The target is an ester cyclase from Streptomyces.

Target sequence: MSNWRSTCLPRTSNPPPTCTRLADEYVKLVNLRDLDALFALYAPDFRNHAADGTATGLEETRAVLASFLDAVPDFAATPVRVVAEDDWFAISFILTGTNTGPFNGTPATGRSIKVLELRMFKVADGKLTEHWGLIDLATLFAQLQS

Starting 66-residue minibinder, the first template: MTEEELRERALESARKFSPDEAEVREVTELAVEAMEERRREGGGDDEEADMELINMAAFVVALNNI

Structure prediction before any mutation:
Amino acid sequence: MSNWRSTCLPRTSNPPPTCTRLADEYVKLVNLRDLDALFALYAPDFRNHAADGTATGLEETRAVLASFLDAVPDFAATPVRVVAEDDWFAISFILTGTNTGPFNGTPATGRSIKVLELRMFKVADGKLTEHWGLIDLATLFAQLQS
Amino acid sequence: MTEEELRERALESARKFSPDEAEVREVTELAVEAMEERRREGGGDDEEADMELINMAAFVVALNNI
Repeated sequence: MSNWRSTCLPRTSNPPPTCTRLADEYVKLVNLRDLDALFALYAPDFRNHAADGTATGLEETRAVLASFLDAVPDFAATPVRVVAEDDWFAISFILTGTNTGPFNGTPATGRSIKVLELRMFKVADGKLTEHWGLIDLATLFAQLQS
Repeated sequence: MTEEELRERALESARKFSPDEAEVREVTELAVEAMEERRREGGGDDEEADMELINMAAFVVALNNI
């Protein structure tokens, strides 16, 4: 029985070794809660892109993640599929966790999440330089109401 | 609180975690809709529940921006 990956994609779509290694390291570090190690993967001029064309930088992204991990200490990002081509990789994640810590100055709610996220990174010079992410916001909001 | 007060506070809260005004407004309207649904189901004013909705808007956009 043939492997669908080997029959679906031509060999010319194979990612460079650096891109594959960064995707693997990102998956590992995003789950280790070592923010210094994780953000060492990021370029100083890193940009997180919003749908409307605005962007935030490394320090803003780090601050948001730090706040979230304080609120959800058991946060986990479980990879479902990793796809890489040229200097890009994308990951589908199942994100899980429970709000057991304070967030944005308010007490924990005890509510749990389990949602799919699509996350894409651009790679240059061995670093993560750009990011796009997408979660179904309405689904996530509904989970937090229950 | 009033619908307009909830909307204003949810916008302010969510903007702390997302630069994307469309995203921020989307989660804000989800919070307003949740408050309206609670009222249609016989719930009265509930400041604590309203504050939870405001914080949920911020929480949701924060996750989409990490």

Every structure and every binding outcome below comes from a structure prediction model, not from an experiment, so whether any of these designs really binds is unknown.

## D20N

This candidate changes Asp20, in the loop between the binder's helices 1 and 2, to Asn. Its predicted binding is essentially unchanged, and the template stays as it was.

In the template, Asp20 lies against the target's Ala50 and Asp52, and its side chain hydrogen-bonds to the backbone of the target's Ala51. It also places a negative charge close to Asp52, which is negative too. Asn20 keeps the contacts with Ala50 and Asp52 but loses the hydrogen bond. A plausible reading is that relief from the like charges roughly offsets that loss, since Asn is neutral and close to Asp in size.

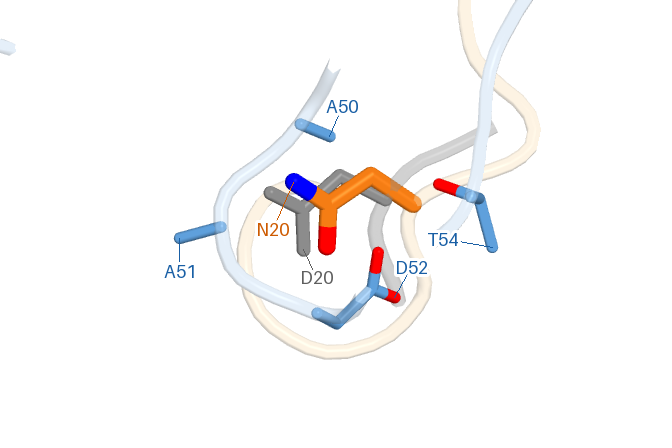
Close-up of D20N beside the target's Ala50, Ala51, Asp52 and Thr54, with the old side chain in gray, the new one in orange and the target's residues in blue. Dashes in these pictures mark polar contacts in a single prediction; some don't hold up in repeat predictions, and the text doesn't count them.

## E23V/F59V

Two substitutions come together here: Glu23 on helix 2 becomes Val, and Phe59 on helix 3 becomes Val. The candidate is far less likely to bind, by the model, and the template is kept.

Position 23 touches the target's Leu137 before and after, so little changes there directly. Phe59 starts out among the target's Phe68, Val72, Asn99, Phe103 and Leu144, and Val59 reaches only Phe68, Phe103 and Leu144. Val is much smaller than Phe, so it probably fills this greasy pocket less completely. Polar contacts elsewhere go as well: Ser13 to the target's Asn104, Glu52 to Arg111, and Asn64 to the backbone of Ile135. The pair was tried only together, so neither substitution can be given the blame alone.

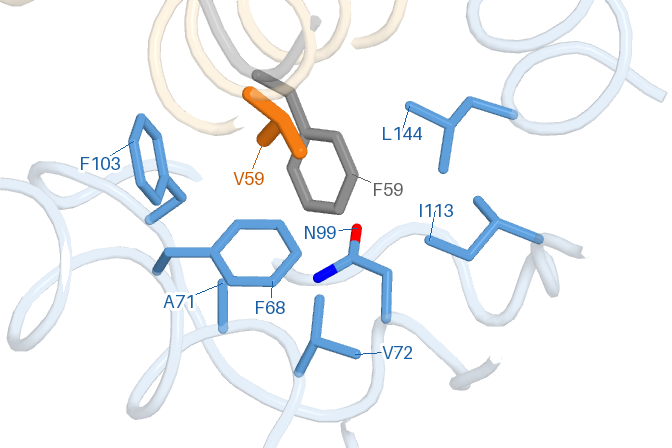
Close-up of F59V among the target's Phe68, Ala71, Val72, Asn99, Phe103, Ile113 and Leu144.

## D20E/A58R/L63E

This candidate carries Glu at loop position 20, Arg at position 58 and Glu at position 63, the last two on helix 3. It is a far poorer predicted binder, and the template does not change.

In the template, Leu63 is buried among the target's Phe68, Phe75, Leu95, Ile135 and Leu140, while Ala58 makes only slight contact with Phe103 and Asn104. The model gives no dependable placement for any of the three new side chains, so their contacts cannot be read. The likeliest problem is a charged Glu63 where the surroundings are almost entirely hydrophobic, but the three substitutions are not separated, and D20E or A58R may contribute.

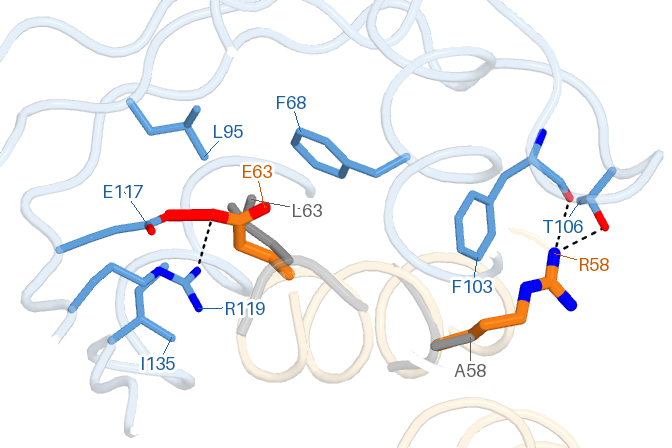
Close-up of L63E and A58R with the target's Phe68, Leu95, Phe103, Thr106, Glu117, Arg119 and Ile135.

## A57G/V60T

Both substitutions are on helix 3: Ala57 becomes Gly, and Val60 becomes Thr. The pair is predicted to bind better than the template, so both are carried forward.

Residue 57 only grazes the target's Phe141, and that is as true of Gly as of Ala. Val60 sits against Leu137, Leu140 and Phe141 of the target, and Thr60 keeps the two leucines but gives up Phe141. On helix 2, contact with the target's Leu137 passes from Glu23 to Glu26. None of this accounts for the gain: Thr is more polar than Val and touches less. The credit belongs to the pair, not to either member.

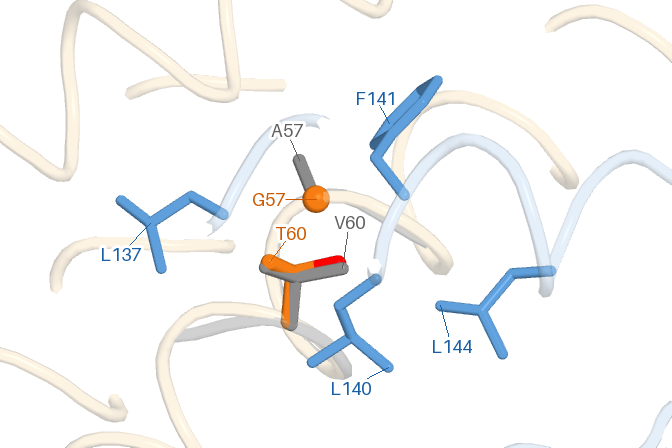
Close-up of V60T and A57G near the target's Leu137, Leu140, Phe141 and Leu144.

## F17L

Phe17, on helix 1, is replaced by Leu, a single substitution. The modelled interface deteriorates badly, and the template remains A57G/V60T.

Phe17 rests against the target's Val64, Phe103 and Asn104. Leu17 holds on to Phe103 alone, and the neighboring hydrogen bond from Ser13 to the target's Asn104 disappears. Two small gains, a backbone hydrogen bond from Pro19 to Thr54 and a contact from Ile66 to Phe68, do not make up for it. Leu is hydrophobic but smaller than Phe and not aromatic, so it likely covers this patch less well.

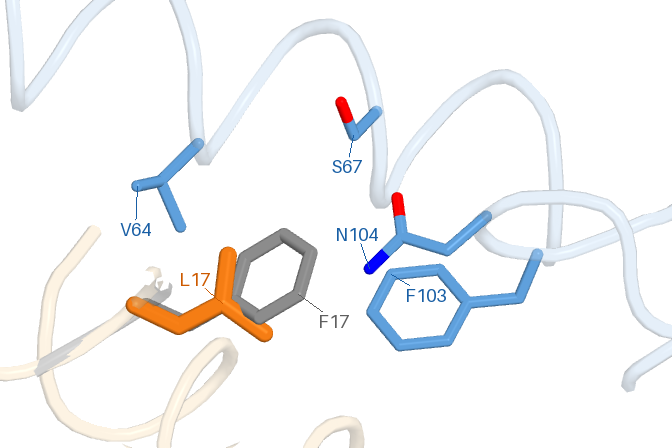
Close-up of F17L beside the target's Val64, Ser67, Phe103 and Asn104.

## A22E/G57A/T60V

Three substitutions are combined: Ala22 on helix 2 becomes Glu, while positions 57 and 60 on helix 3 return to Ala and Val. Predicted binding is reduced, and the template keeps Gly57 and Thr60.

Residue 22 has no lasting contact with the target in either form. Ala57 still only brushes Phe141. Val60 regains Phe141 alongside Leu137 and Leu140, so the candidate is worse despite an extra hydrophobic contact. That agrees with the gain seen when Gly57 and Thr60 went in together, though A22E may also play a part, and the contacts do not say why the Gly/Thr pair is preferred.

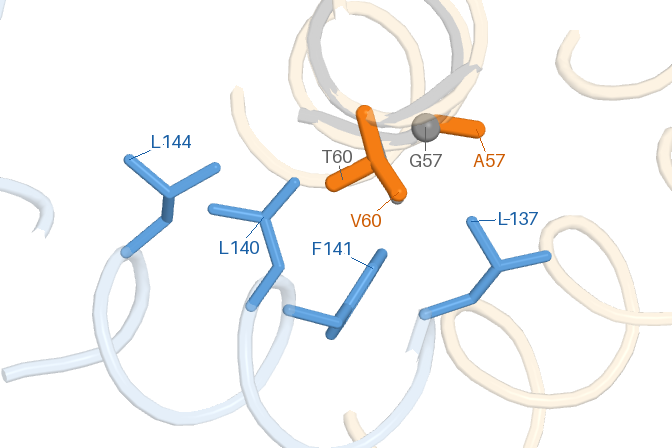
Close-up of T60V and G57A near the target's Leu137, Leu140, Phe141 and Leu144.

## P19K/M51Q/F59L

This candidate places Lys at position 19, in the loop after helix 1, with Gln at position 51 and Leu at position 59 on helix 3. It is a better predicted binder, and all three substitutions join the template.

Pro19 touches the target's Thr56; Lys19 keeps that contact and adds a salt bridge to Glu60, an attraction between opposite charges that may help. Residue 51 has no steady contact before or after. Leu59 stays with Phe68, Phe103 and Leu144 but drops Val72 and Asn99, the same two contacts that Val59 lost. Losing them is therefore not enough to explain the poor E23V/F59V result. As the three arrive together, the improvement cannot be assigned to one of them.

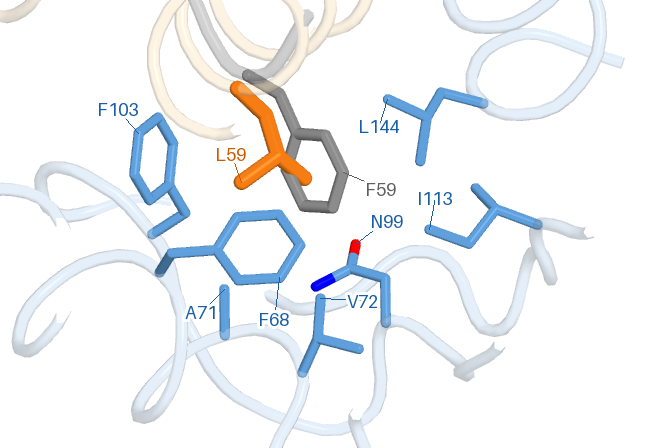
Close-up of F59L among the target's Phe68, Ala71, Val72, Asn99, Phe103, Ile113 and Leu144.

## K19V/T60V/I66L

Here Lys19 becomes Val, Thr60 becomes Val again, and Ile66, at the binder's C-terminal end, becomes Leu. The model rates the candidate much less likely to bind, so the template is unchanged.

Val19 still touches the target's Thr56, but with no charge it cannot keep the salt bridge to Glu60, which is a reasonable suspect. Val60 again picks up Phe141 with no sign of benefit. Leu66 actually gains contacts, reaching Phe68 and Phe75 as well as Val64 and Leu65, and its backbone hydrogen bond to the target's Arg119 survives. More contact does not mean better predicted binding here, and the three effects cannot be pulled apart.

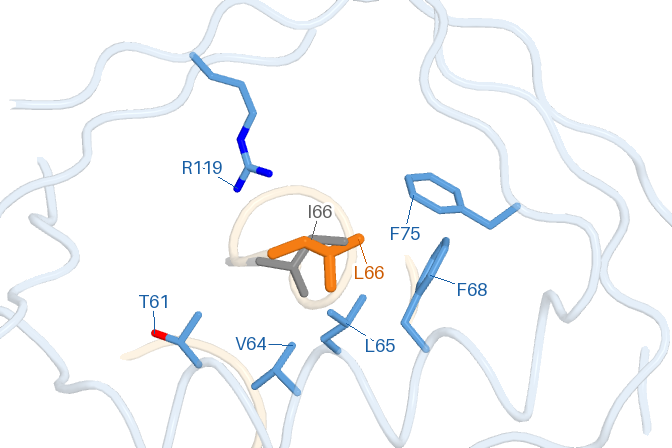
Close-up of I66L with the target's Thr61, Val64, Leu65, Phe68, Phe75 and Arg119.

## N55T

Asn55, on helix 3, is swapped for Thr on its own. The candidate is predicted to bind worse, and the template stays.

Asn55 both touches and hydrogen-bonds the target's Thr106. Thr55 keeps the hydrogen bond and lies against Phe103 and Thr109 instead, so the position itself looks well occupied. The losses are elsewhere: Ser13 no longer bonds to the target's Asn104, Asp20 no longer bonds to the backbone of Ala51, and Leu53 leaves Gln145. The drop may reflect those scattered losses, since the contacts at residue 55 do not explain it.

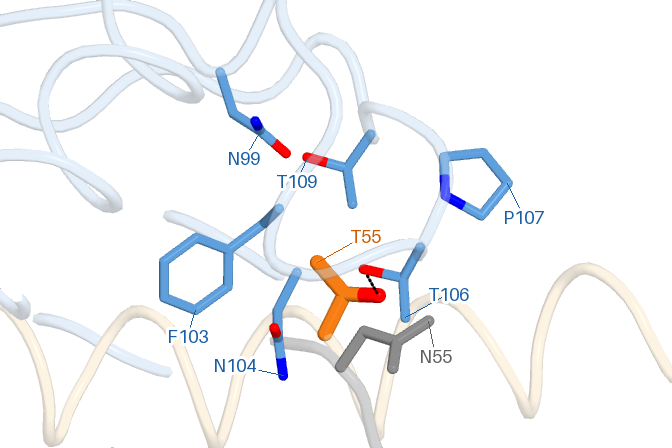
Close-up of N55T beside the target's Asn99, Phe103, Asn104, Thr106, Pro107 and Thr109.

## F17L/A58L

Leu at position 17 returns, now paired with A58L on helix 3. Predicted binding is again sharply reduced, and neither substitution is kept.

Leu17 contacts only the target's Phe103, losing Val64 and Asn104 as it did when tried alone, and the bond from Ser13 to Asn104 is missing once more. Residue 58 touches Phe103 as Ala and as Leu. The larger Leu58 evidently does not rescue the loss of Phe17's aromatic ring, which is the simplest reading because F17L alone fares just as badly. Whether A58L is harmful in itself stays open.

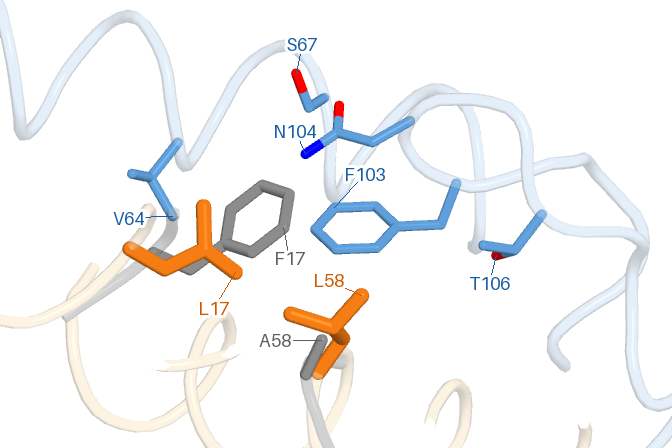
Close-up of F17L and A58L near the target's Val64, Ser67, Phe103, Asn104 and Thr106.

## F17M/N64Y

Met replaces Phe17 on helix 1, and Tyr replaces Asn64 near the end of helix 3. This candidate is a far poorer predicted binder, and the template holds.

Met17, like Leu17, keeps the target's Phe103 but not Val64 or Asn104, and Ser13 loses its bond to Asn104. At position 64, Asn touches Leu137 and its side chain hydrogen-bonds to the backbone of the target's Ile135; Tyr64 lies against both residues without that bond. Met is flexible and not aromatic, so it is probably no better a stand-in for Phe17 than Leu is. How much N64Y adds to the damage is unknown.

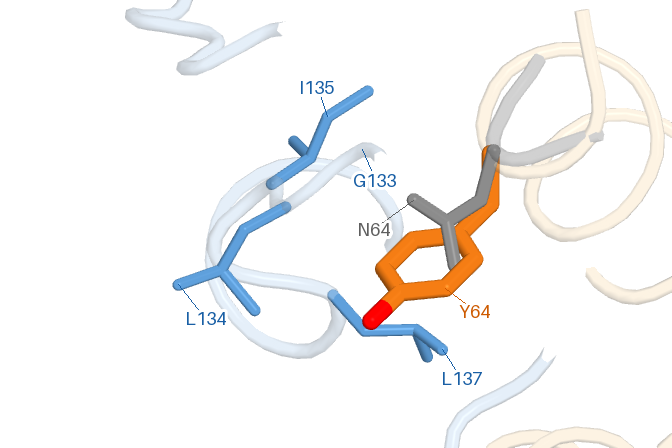
Close-up of N64Y beside the target's Gly133, Leu134, Ile135 and Leu137.

## V27Y

Val27, in the middle of helix 2, becomes Tyr. The modelled interface deteriorates by a wide margin, and the template is retained.

Both side chains rest against the target's Leu137, so the local contact survives. Around it, things move. Ser13 trades its hydrogen bond to Asn104 for one to Thr106, Lys16 gains a bond to the backbone of Asn104, Phe17 loses touch with Asn104, and Lys19 loses touch with Thr56. Tyr is much bulkier than Val, and the likely cost is that making room for it disturbs the helix 1 side of the interface.

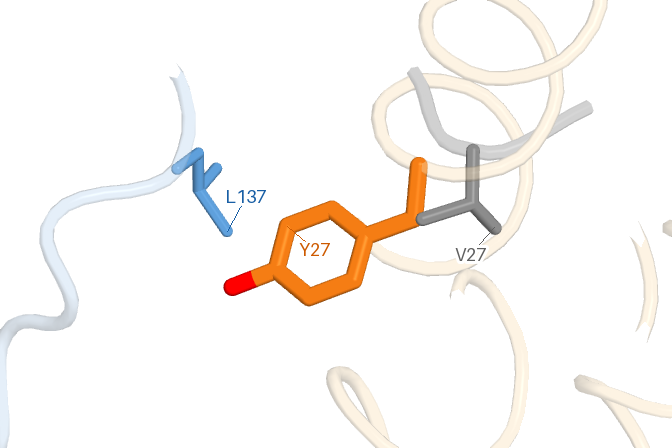
Close-up of V27Y against the target's Leu137.

## L63M

Leu63, on helix 3, is changed to Met. The candidate is less likely to bind, by the model, and Leu63 stays in the template.

Leu63 is surrounded by the target's Phe68, Phe75, Leu95, Ile135 and Leu140. Met63 keeps Phe68, Leu95 and Leu140, loses Phe75 and Ile135, and gains Ile113. Met is hydrophobic too, but longer and more flexible, so it probably settles less neatly into this pocket. The penalty is plain, though smaller than that of the triple candidate that put Glu here.

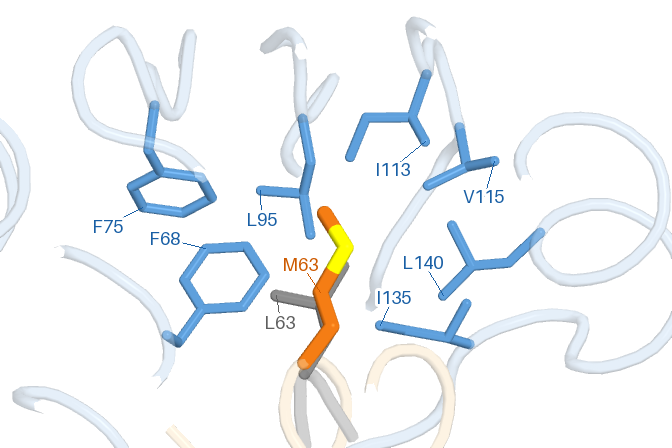
Close-up of L63M among the target's Phe68, Phe75, Leu95, Ile113, Val115, Ile135 and Leu140.

## M56A

Met56, on helix 3, is cut back to Ala. This single substitution is predicted to bind better, and it enters the template.

Met56 contacts the target's Thr109, Phe141 and Leu144. Ala56 leaves Thr109 but still meets Phe141 and Leu144, and it adds Gln145. On helix 2, contact with the target's Leu137 shifts from Val27 to Glu23. Since a much smaller side chain touches as many residues, the helix may sit more comfortably against the target here without the longer Met.

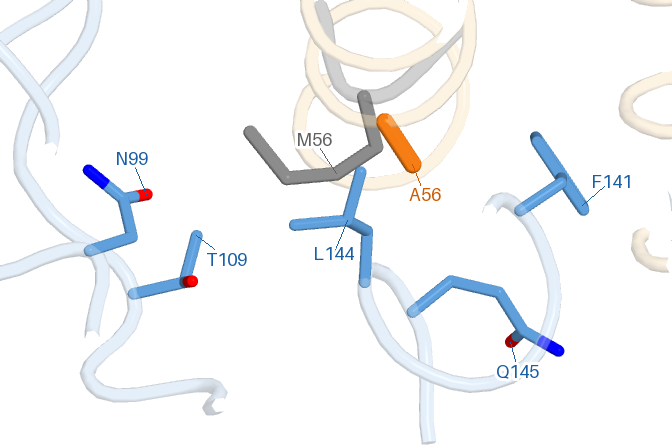
Close-up of M56A with the target's Asn99, Thr109, Phe141, Leu144 and Gln145.

## A56F

The same position now goes from Ala to Phe. The candidate is predicted to bind far worse, and Ala56 remains.

Phe56 touches everything Ala56 does, namely Phe141, Leu144 and Gln145 of the target, and Thr109 as well. Yet Glu52, on the same helix, loses its salt bridge with the target's Arg111, and Asp20 loses contact with Asp52. The inference is one of size: the large ring seems to crowd a spot that suits a small side chain, and its extra contact does not pay for that.

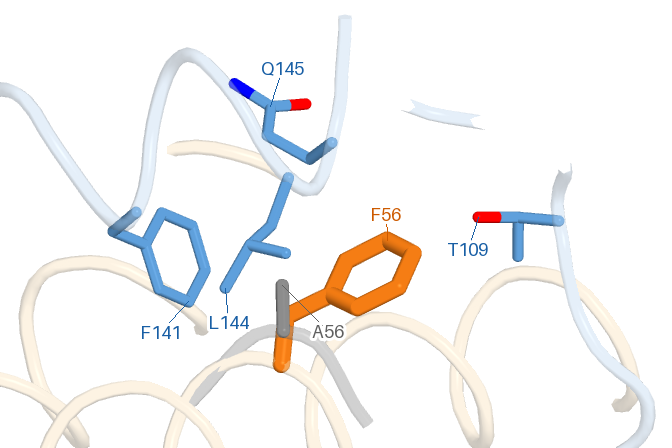
Close-up of A56F beside the target's Thr109, Phe141, Leu144 and Gln145.

## L59M

Leu59, on helix 3, becomes Met. Predicted binding is about the same, and the template keeps Leu.

Leu59 lies against the target's Phe68, Phe103 and Leu144. Met59 exchanges Phe68 for Asn99 and keeps the other two, while Glu23 and Ile66 each lose a contact, with Leu137 and Phe68 respectively. Both side chains are hydrophobic and of similar bulk, which probably explains why the model hardly separates them.

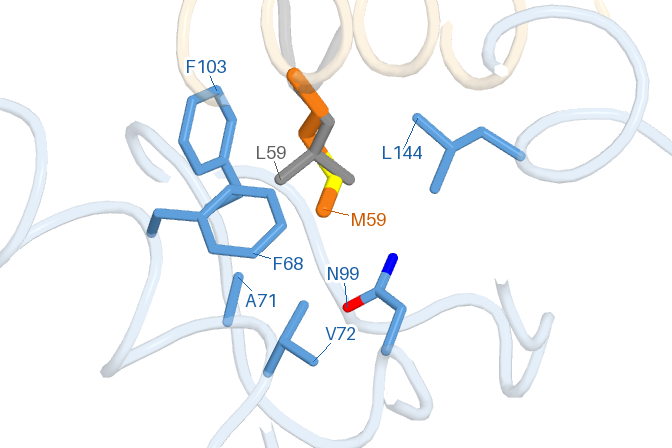
Close-up of L59M among the target's Phe68, Ala71, Val72, Asn99, Phe103 and Leu144.

## E52K/L59F

Glu52 becomes Lys and Leu59 becomes Phe, both on helix 3. The candidate is a poorer predicted binder, and the template is unchanged.

Glu52 touches the target's Thr109 and forms a salt bridge with Arg111. Lys52 has no steady contact, as expected when a positive side chain faces a positive Arg. Phe59 gains reach, touching Ala71, Val72 and Asn99 in addition to Phe68, Phe103 and Leu144. The lost salt bridge is the clearer suspect, but L59F was not tested separately in this template.

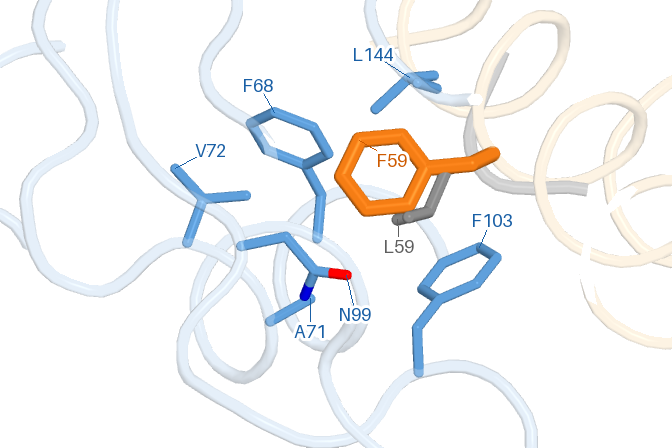
Close-up of L59F among the target's Phe68, Ala71, Val72, Asn99, Phe103 and Leu144.

## A34G

Ala34, on helix 2, becomes Gly. The model sees no real difference in binding, and the template stands.

Ala34 makes only marginal contact with the target's Phe141, and Gly34 makes none that is steady. Leu53 picks up Phe141, while Glu23 leaves Leu137. With so little resting on this side chain, a near-neutral result is unsurprising.

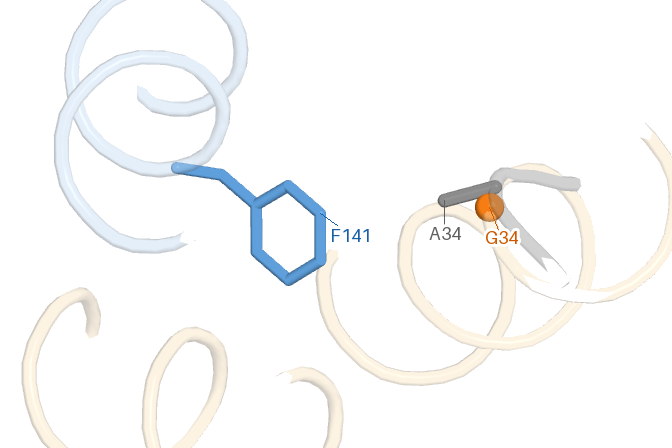
Close-up of A34G near the target's Phe141.

## The final design

The best design is the template that took in M56A. It differs from the start by P19K/M51Q/M56A/A57G/F59L/V60T and is predicted to bind far better.

Final binder sequence: MTEEELRERALESARKFSKDEAEVREVTELAVEAMEERRREGGGDDEEADQELINAGALTVALNNI

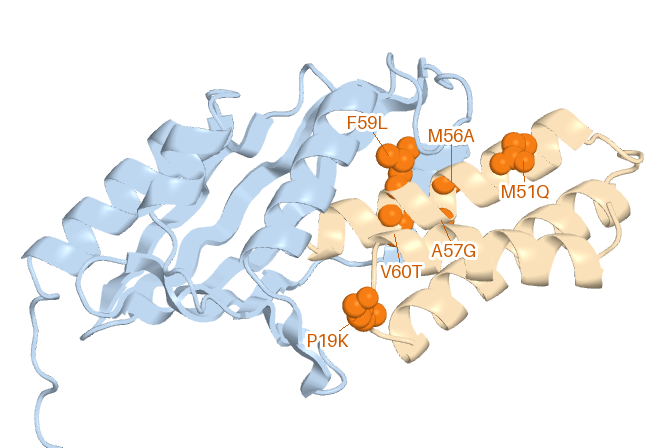
The whole final complex, with the target in pale blue, the binder in pale orange and the side chains that differ from the start shown as orange spheres.

## What this target wants from a binder

The predictions favor a hydrophobic core with a few well-placed polar contacts around it. On helix 1, position 17 calls for Phe against the target's Val64, Phe103 and Asn104. Leu alone does far worse, and the candidate with Met does too, though N64Y came with it.

On helix 3, position 63 favors Leu among Phe68, Phe75, Leu95, Ile135 and Leu140. Met is worse, and Glu appears only in a triple that fares very badly. Position 59 wants a hydrophobic side chain. Leu and Met are nearly equal, while Val and Phe appear only in weaker pairs, so their own effects are uncertain. Position 56 wants something small: Ala beats Met, and Phe is far worse. Val27 on helix 2 is likewise better left alone than enlarged to Tyr.

Among polar positions, Asn55 is preferred to Thr near the target's Thr106. Charge should complement the target: Glu52 faces Arg111, and Lys19 faces Glu60, although the evidence for both comes from combined substitutions. At position 20, Asp and Asn are interchangeable by prediction. Gly57 with Thr60 is favored as a pair, for reasons the contacts do not show.

What to avoid is charge in the hydrophobic pocket, bulk at positions 27 and 56, and judging a substitution by its number of contacts. Several candidates touch more of the target and are still predicted to bind worse.